Antibody Fv variants against an ArsR family transcriptional regulator

The target is an ArsR family transcriptional regulator from Desulfovibrionaceae.

Target sequence: MNELAEGLKALADPTRLRLLNLLRNGELCVCDLTASLELPQPKVSRHLSYLKKERWVSGRRGGKWMYYTLSIPRHPILIRVMEALHDNLGSHEIAIADEARLRKYLKTKTSTHCG

Starting Fv, numbered sequentially along each chain: VH: EVQLVESGGGLVQPGGSLRLSCAASGFDFFEYPMNWVRQAPGKGLEWVGEIQLRFLNYTTHYAESVKGRFTISRDDSKNSLYLQMNSLKTEDTAVYYCARGLYSYPGDHPKPDGLDPWGQGTTVTVSS VL: DIVMTQTPLSLSVTPGQPASISCKSSQSLLFTEDYSFLNWVLQKPGQSPQRLIYEATKRSSGVPDRFSGSGSGTDFTLKISRVEAEDVGVYYCMQDLELPTFGQGTKLEIK

Predicted starting complex, target first:
Amino acid sequence: MNELAEGLKALADPTRLRLLNLLRNGELCVCDLTASLELPQPKVSRHLSYLKKERWVSGRRGGKWMYYTLSIPRHPILIRVMEALHDNLGSHEIAIADEARLRKYLKTKTSTHCG
Amino acid sequence: EVQLVESGGGLVQPGGSLRLSCAASGFDFFEYPMNWVRQAPGKGLEWVGEIQLRFLNYTTHYAESVKGRFTISRDDSKNSLYLQMNSLKTEDTAVYYCARGLYSYPGDHPKPDGLDPWGQGTTVTVSS
Amino acid sequence: DIVMTQTPLSLSVTPGQPASISCKSSQSLLFTEDYSFLNWVLQKPGQSPQRLIYEATKRSSGVPDRFSGSGSGTDFTLKISRVEAEDVGVYYCMQDLELPTFGQGTKLEIK
Repeated sequence: MNELAEGLKALADPTRLRLLNLLRNGELCVCDLTASLELPQPKVSRHLSYLKKERWVSGRRGGKWMYYTLSIPRHPILIRVMEALHDNLGSHEIAIADEARLRKYLKTKTSTHCG
Repeated sequence: EVQLVESGGGLVQPGGSLRLSCAASGFDFFEYPMNWVRQAPGKGLEWVGEIQLRFLNYTTHYAESVKGRFTISRDDSKNSLYLQMNSLKTEDTAVYYCARGLYSYPGDHPKPDGLDPWGQGTTVTVSS
Repeated sequence: DIVMTQTPLSLSVTPGQPASISCKSSQSLLFTEDYSFLNWVLQKPGQSPQRLIYEATKRSSGVPDRFSGSGSGTDFTLKISRVEAEDVGVYYCMQDLELPTFGQGTKLEIK
């Protein structure tokens, strides 16, 4: 019960929902996410740390940069919640704008690293 | 009772195709990555490939020996795992097992942590 | 690919005596400080494989406590404190730090 409640609390924020939506199609680095959300990197990093603590995302180091992907949460109910978010967040107006900015950023990016 | 039952094995000529199925019961199939492992006659176990959960876009990974020829798919509504084998070679002759992938949480990250349970296996023979 | 090397490849043991199987990986299997991505799998005669040990040292449900796993990093051992007739079969180590690979197997027989 406590793990379930803490996992759900981590979703109760618009920025964290936007991060999960951006990650639904695969791994992104922190720079991809900050460019997409148009938020300062320290704020994005704090949200990613919270999502990681609650097992919604996992991170890996790729050289000097951090890369993030969706994680498999421990609780079966949270897996169902992730499926619902995966299926439905992308139709939201804010999510469409985030994804458009991500696509533009990735097309103009000439390097594999953040920055 | 957790069970995995493979089917679809048989005799096929080199260059042919075959589709294996694995029926799962006794657990919530959608929650687990699924795997194929094979065992050639008189030989050890060789991992063939995996398929991930739906919200991970059913991402697949394959052993180099089968990449480009084999395709893993799953149907969570039918609790079923599939292996499509094309361009079969004699070295693909084996008993094929499906196995449920498990994960653990070292620190805060889910990571693969073994295969349990395994099915009974289905035999594929590739010969002229 | 991470190569898994088992020794011995064959064991013949008198019932009631201990048995030990070694598994060595070509790379460290540590992910974090104390977690190793090493499994032991048993295939009894005429049966499908079954997971015996995970995380190098943890027994799967229903596995008797005479089975123990030890080791970390690159060197791992499976021990059976007192071999019984039902323990015959082929024992494999497996890593899943990367794409899974198995050792060659160790056939355990009763004298």

All structures and effects on binding described here come from computation, and none has been measured.

1. The first mutant combines heavy-chain R54->H and F55->S in CDR-H2. In the starting parent sequence, R54 forms a salt bridge with target D87, and F55 lies against target L70, S71, I72, M82 and H86. Predicted affinity for the pair is severely compromised. The mutant cannot be placed reliably on the target. Losing both a charge pair and a large hydrophobic ring is the likely cause, though their shares cannot be separated.

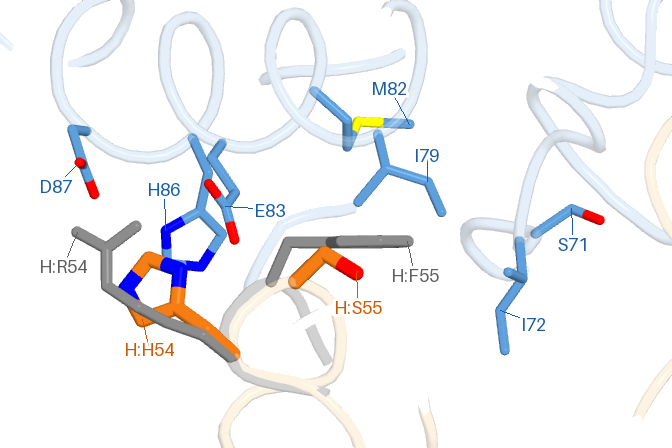
Heavy-chain R54->H and F55->S overlaid on the parent pose, with old side chains in gray, new ones in orange, and target S71, I72, I79, M82, E83, H86 and D87 in blue. Throughout, dashed lines are the polar contacts of just the one model drawn; the text follows the consensus of the predictions, so the two can differ.

2. Heavy-chain F55->D changes only the ring that spans target L70 to I72, M82 and H86. The modelled consequence is that binding worsens greatly. No dependable complex emerges, and F55 stays. Aspartate is probably too short to cover this largely nonpolar patch, and burying its charge there would be costly.

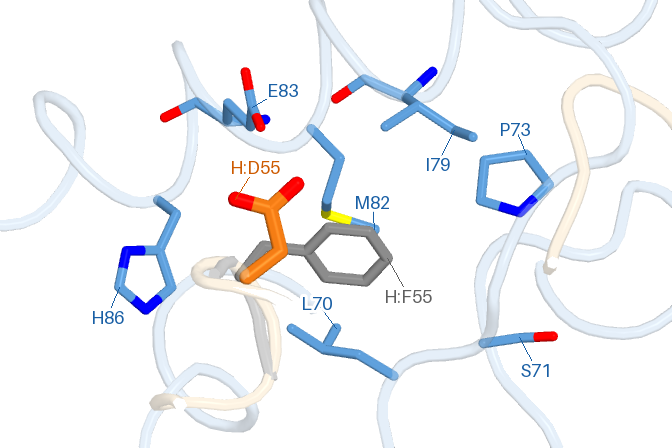
Heavy-chain F55->D overlaid on the parent pose, near target L70, S71, I79, M82 and H86.

3. Heavy-chain N57->V in CDR-H2 comes with D108->I in CDR-H3. N57 hydrogen-bonds to target H86 and the backbone of target R24, while D108 only grazes target K52 and R55. Relative to the parent sequence, the pair is likely to be highly detrimental to binding. The binding geometry is uncertain, and neither substitution is kept. Valine cannot make the side-chain hydrogen bonds of asparagine, which may explain the loss, but removing an acid near basic target residues could also contribute.

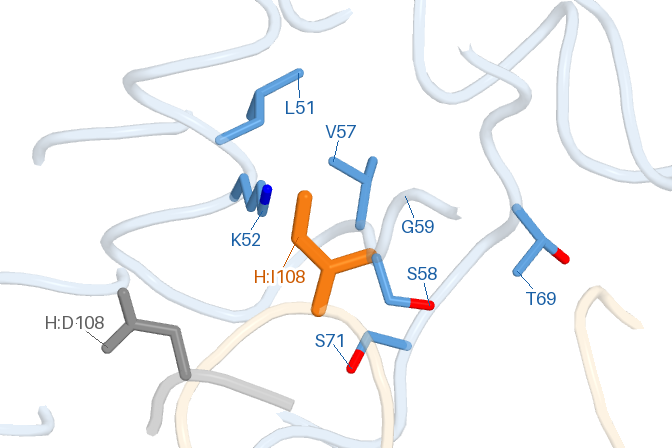
Heavy-chain D108->I overlaid on the parent pose, near target L51, K52, V57 and S58.

4. Heavy-chain Y103->H alters a CDR-H3 residue that rests on target I72. Predicted affinity is essentially unaltered. The histidine makes only glancing contact with target R55, I72 and P73. Heavy-chain P33 now meets target I72 and heavy-chain D108 meets target K52, while other CDR-H3 contacts with target R55, S58 and R74 lapse. These shifts may offset one another, and the parent sequence keeps Y103.

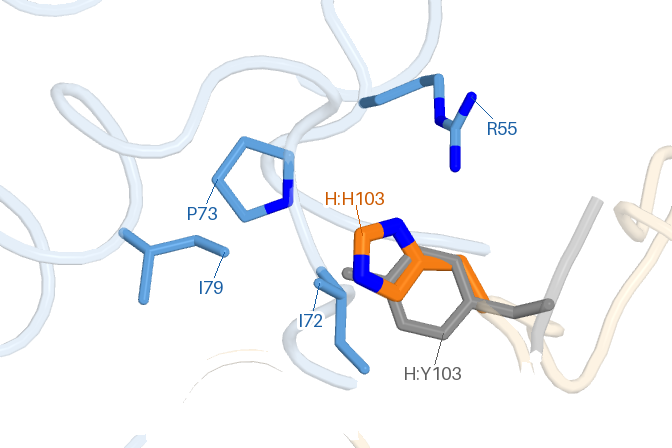
Heavy-chain Y103->H with target R55, I72, P73 and I79.

5. Heavy-chain P110->V replaces another CDR-H3 residue in contact with target I72. Computed binding improves greatly. Valine sits against the same isoleucine, and heavy-chain H109 loses its contact with target S58, so the contacts alone do not explain the gain. Release from proline's backbone constraint may let the loop settle better while keeping a nonpolar side chain in place. This mutant becomes the parent sequence.

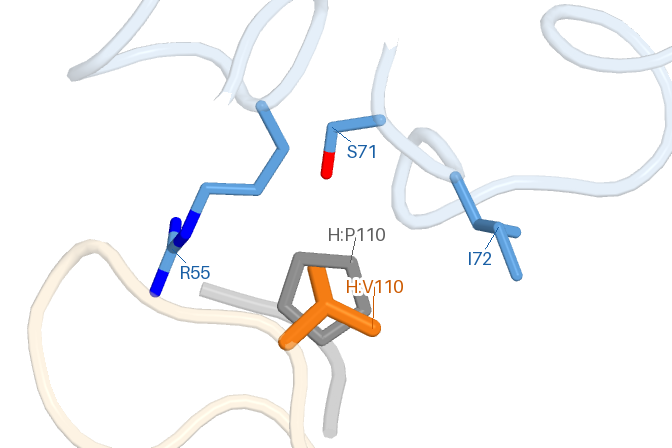
Heavy-chain P110->V with target R55, S71 and I72.

6. Heavy-chain R54->K exchanges an arginine that, in the new parent sequence, forms salt bridges with target E83 and D87. The substitution is expected to be strongly detrimental to binding. It yields no trustworthy bound arrangement and is dropped. Positive charge alone seems insufficient: the longer reach and broad, hydrogen-bonding guanidinium group of arginine probably suit these helix acids better than the amine of lysine does.

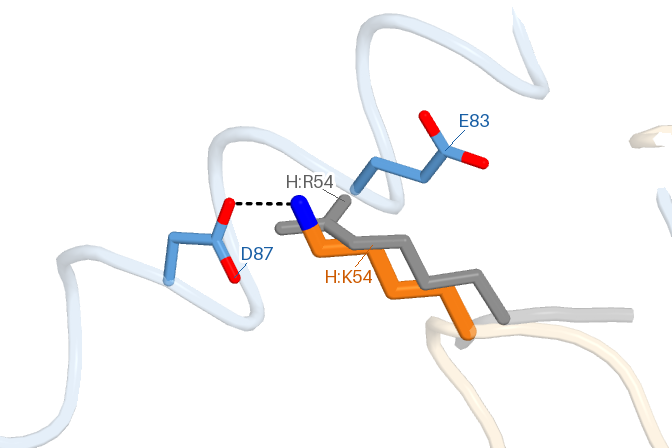
Heavy-chain R54->K with target E83 and D87.

7. Heavy-chain N57->H replaces the amide that hydrogen-bonds to target H86 and the target R24 backbone. Predicted affinity falls sharply. The complex is too uncertain for new contacts to be assigned, and N57 stays. Histidine can also donate and accept hydrogen bonds, so the result suggests that this site depends on the size and geometry of asparagine as well as its polarity.

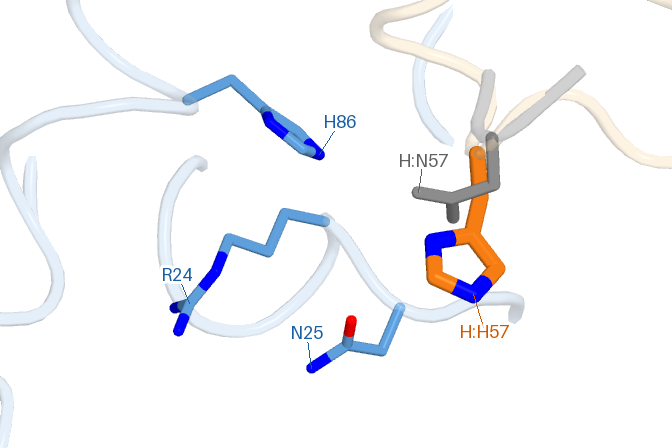
Heavy-chain N57->H with target R24, N25 and H86.

8. Heavy-chain F55->Y adds a hydroxyl to a ring now surrounded by target L70, S71, I72, I79, M82, E83 and H86. In the model, binding worsens. Tyrosine gains a hydrogen bond to the target S71 backbone but loses contact with target I72 and I79. The ring presumably shifts to accommodate the hydroxyl, giving up hydrophobic packing worth more than the new bond. The penalty is milder than with aspartate, but F55 is retained.

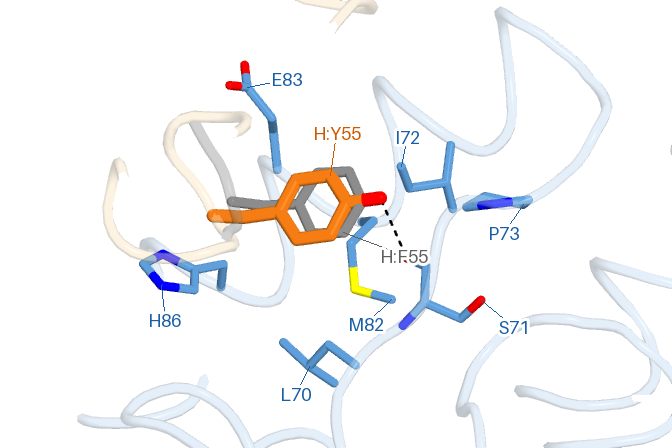
Heavy-chain F55->Y with target L70, S71, I72, M82, E83 and H86.

9. This mutant pairs heavy-chain E31->F in CDR-H1 with F55->Y. E31 lies against target P76 and I79, and F55 occupies the patch around target I72 and M82. The combination is predicted to be detrimental to binding. F31 keeps the glutamate's contacts and adds target R80, while Y55 behaves as it does alone. Heavy-chain V110 reaches target R55, and heavy-chain Y105 loses its hydrogen bond to the target P73 backbone. The added ring at position 31 apparently fails to offset the tyrosine, and neither is carried forward.

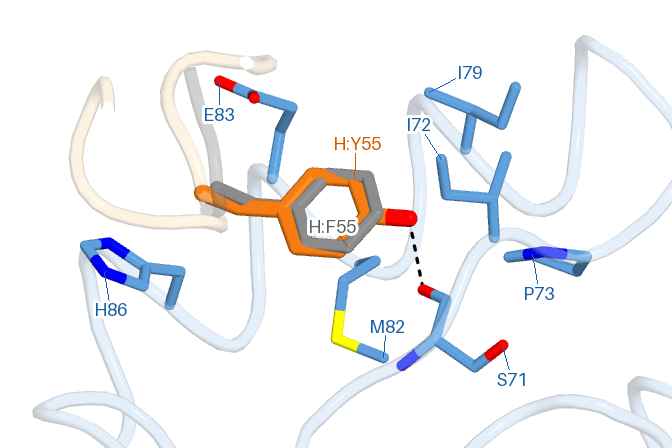
Heavy-chain F55->Y in the double mutant, with target S71, I72, I79, M82 and H86.

10. Heavy-chain Y105->F removes the hydroxyl from a CDR-H3 tyrosine that leans on target R55, P73 and R74 and hydrogen-bonds to the backbone of target I72 and P73. Computed affinity is badly compromised. No reliable binding mode is found, and Y105 stays. Because the ring is preserved, the loss points to the hydroxyl as an anchor on the main chain of this target loop.

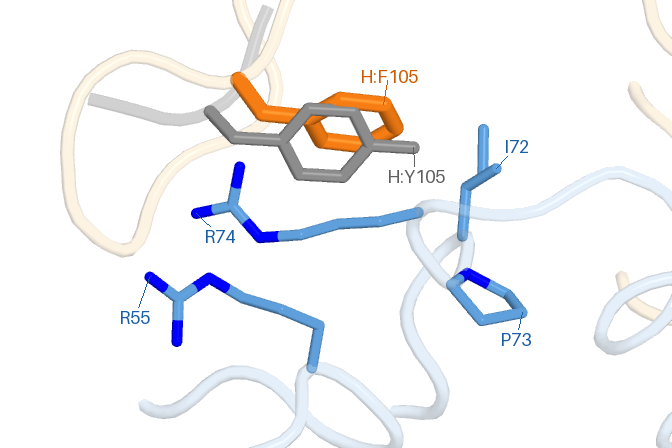
Heavy-chain Y105->F with target R55, I72, P73 and R74.

11. Heavy-chain Y105->W puts an indole in place of the same tyrosine, between target R55 and the target loop from I72 to R74. Predicted binding holds at about the parent level. Tryptophan preserves the packing and the hydrogen bond to the target I72 backbone, though not the one to P73, and heavy-chain D108 gains a salt bridge with target K52. The indole NH plausibly stands in for the hydroxyl as a donor. With no clear gain, the parent sequence is unchanged.

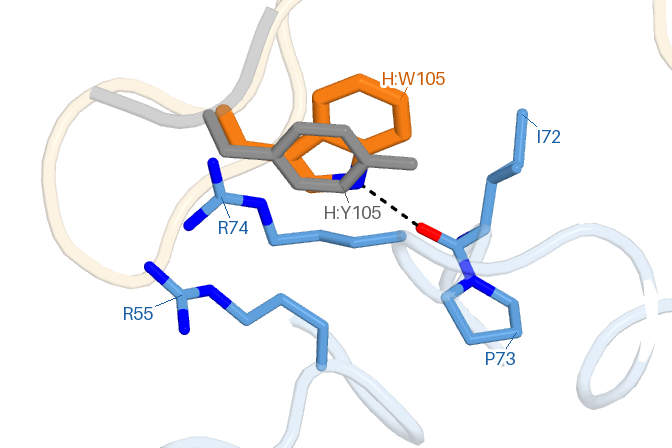
Heavy-chain Y105->W with target R55, I72, P73 and R74.

12. Heavy-chain E31->A shortens the side chain that lies against target P76 and I79. Relative to the parent sequence, it is likely to be beneficial for binding. Alanine only brushes target I79, which now contacts heavy-chain L53, while heavy-chain framework residue D76 comes near the like charge of target E83. Removing a carboxylate from a nonpolar stretch of helix may allow a closer fit that outweighs this repulsion. A31 joins V110 in the parent sequence.

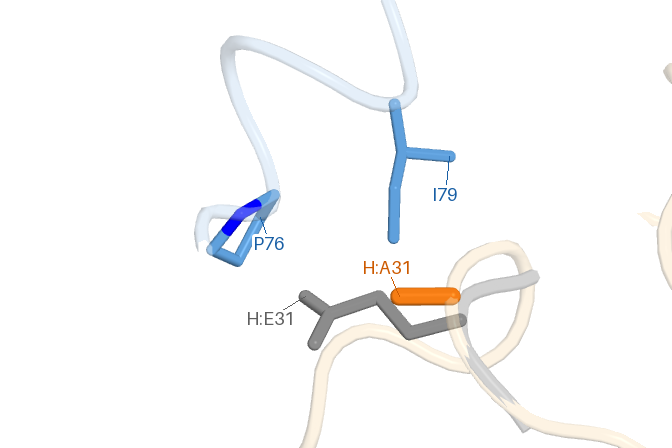
Heavy-chain E31->A with target P76 and I79.

13. Heavy-chain Y105->I introduces a branched aliphatic side chain. In the current parent sequence, Y105 contacts target R55, P73 and R74, hydrogen-bonds to the target I72 backbone, and bonds to target R55 through its own backbone. Modelled affinity is heavily compromised. Isoleucine touches target R55 and I72 but makes none of those hydrogen bonds, and it is not kept. Together with the phenylalanine and tryptophan results, this suggests a need for an aromatic side chain bearing a donor.

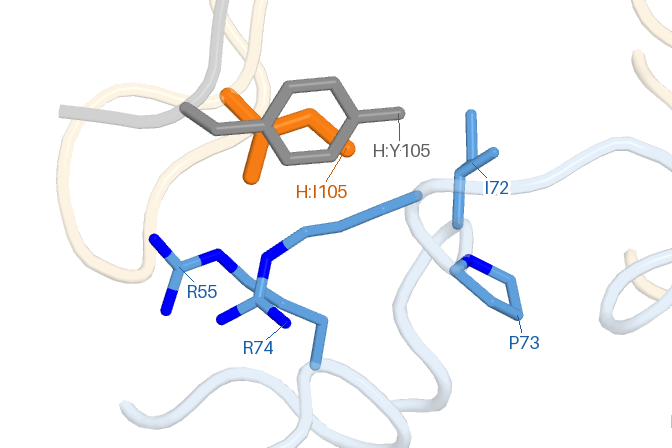
Heavy-chain Y105->I with target R55, I72, P73 and R74.

14. Heavy-chain F30->R replaces a CDR-H1 ring that covers P76, I79 and R80 on a target helix. The predicted consequence is weaker binding. Arginine keeps contact only with target R80, bringing positive charges together. Heavy-chain L53 also loses target I79, and heavy-chain F55 loses target L70 and S71. Repulsion and reduced nonpolar contact probably disturb the seating of CDR-H2 as well, and F30 stays.

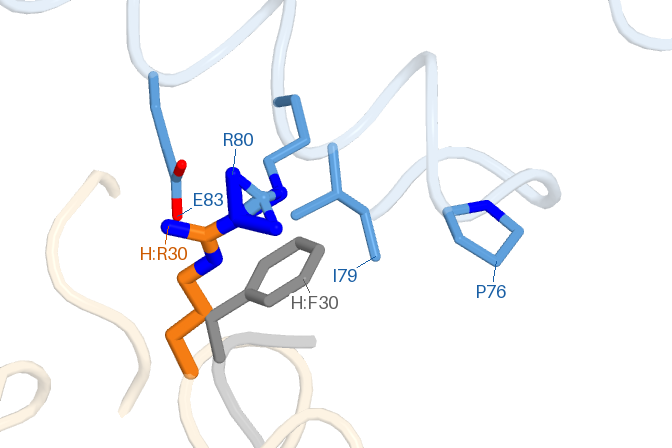
Heavy-chain F30->R with target P76, I79, R80 and E83.

15. Heavy-chain F30->N puts a small, neutral amide where the ring meets target P76, I79 and R80. It is expected to be very detrimental to binding. Asparagine scarcely reaches target R80 and E83, and heavy-chain L53 and F55 both lose target I79. Heavy-chain D28 gains a salt bridge with target R80, and heavy-chain D76 is no longer close to target E83, but these changes do not compensate. Position 30 seems to need nonpolar bulk, which the long arginine side chain partly supplies and asparagine lacks. The parent sequence stands.

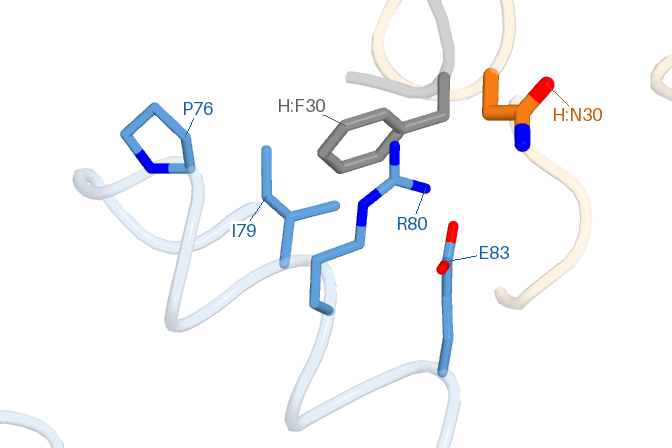
Heavy-chain F30->N with target P76, I79, R80 and E83.

16. Heavy-chain L53->F is combined with Y105->F. L53 in CDR-H2 contacts target I72 and I79, while Y105 lies along target R55, P73 and R74 and hydrogen-bonds to target R55 and the I72 backbone. Predicted affinity for the pair is much reduced. F53 retains only target I72, and F105 touches target R55 and R74 without hydrogen bonds. Heavy-chain V110 regains target I72, but heavy-chain L56 loses target L70 and I72, and heavy-chain D108 loses target K52. The missing hydroxyl could account for the result, as in mutant 10, so the effect of F53 is unresolved. Neither is kept.

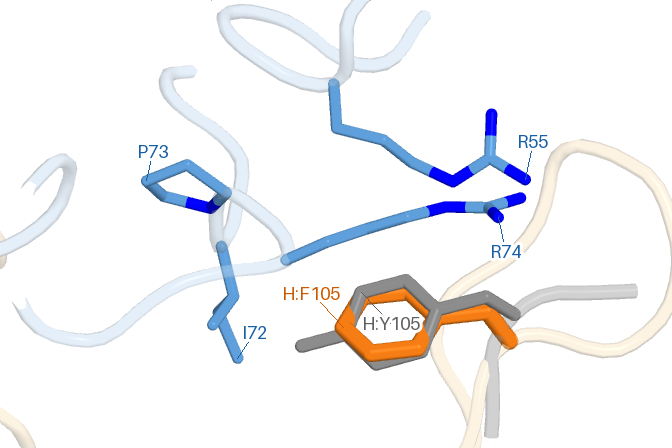
Heavy-chain Y105->F in the double mutant, with target R55, I72, P73 and R74.

17. Heavy-chain F29->L in CDR-H1 is combined with H109->Q in CDR-H3. F29 has no consistent contact with the target, and H109 only skims target K52 and R55. Modelled binding improves. L29 likewise makes no lasting contact, whereas Q109 rests against target R60. Heavy-chain D108 gains a salt bridge with target R55, and heavy-chain V110 meets target S71 and I72. In exchange, heavy-chain L53 and L56 lose target I79 and I72 respectively, and the heavy-chain Y105 backbone loses its bond to target R55. A better-seated CDR-H3 is a plausible cause, but L29 could act by reshaping CDR-H1, so neither substitution can take sole credit. Both are carried forward.

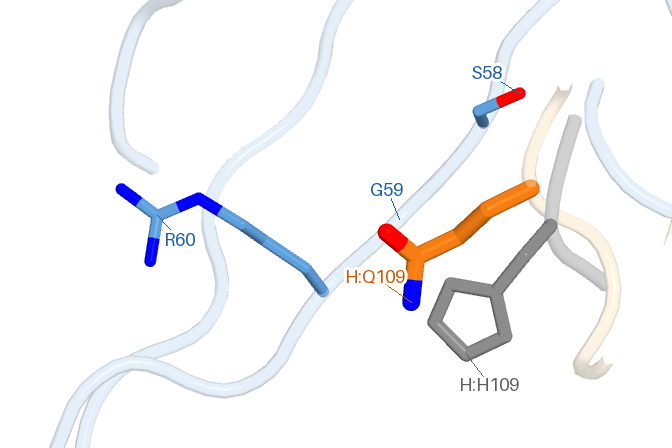
Heavy-chain H109->Q with target S58, G59 and R60, the earlier binder overlaid on the mutant's pose.

The best design of the series is mutant 17, which carries heavy-chain F29->L, E31->A, H109->Q and P110->V. Its interface is modelled with confidence, and it is predicted to bind far better than the starting Fv.

Final sequence: VH: EVQLVESGGGLVQPGGSLRLSCAASGFDLFAYPMNWVRQAPGKGLEWVGEIQLRFLNYTTHYAESVKGRFTISRDDSKNSLYLQMNSLKTEDTAVYYCARGLYSYPGDQVKPDGLDPWGQGTTVTVSS VL: DIVMTQTPLSLSVTPGQPASISCKSSQSLLFTEDYSFLNWVLQKPGQSPQRLIYEATKRSSGVPDRFSGSGSGTDFTLKISRVEAEDVGVYYCMQDLELPTFGQGTKLEIK

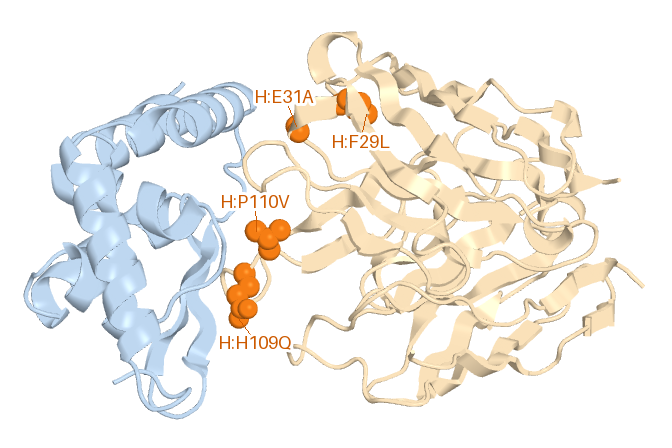
The whole final complex, with the target in pale blue, the binder in pale orange and the side chains that differ from the start as orange spheres.

The predictions favor a heavy-chain interface built around the target loop from S71 to R74 and the helix from P76 to D87. Its hydrophobic anchors are heavy-chain F55, among target L70, I72, I79, M82 and H86, and heavy-chain F30, over target P76, I79 and R80. Phenylalanine is the best residue tried at both. Charged or small polar side chains are disfavored there, and even an added hydroxyl is costly at position 55.

The favored polar contacts are specific. Heavy-chain position 54 prefers arginine facing target E83 and D87, and position 57 prefers asparagine between target R24 and H86. Heavy-chain position 105 calls for an aromatic donor to the target I72 backbone, either tyrosine or tryptophan. The seemingly conservative R54->K, N57->H and Y105->F are best avoided, since each carries a large predicted penalty.

The predicted gains lie around these anchors. On the heavy chain, they favor valine over proline at 110 beside target I72, alanine over glutamate at 31 beside target I79, and glutamine at 109 near target R60 together with leucine at 29. Histidine is tolerated at heavy-chain 103 without benefit. In these models, a new hydrogen bond or salt bridge does not make up for lost hydrophobic packing at heavy-chain positions 30 and 55.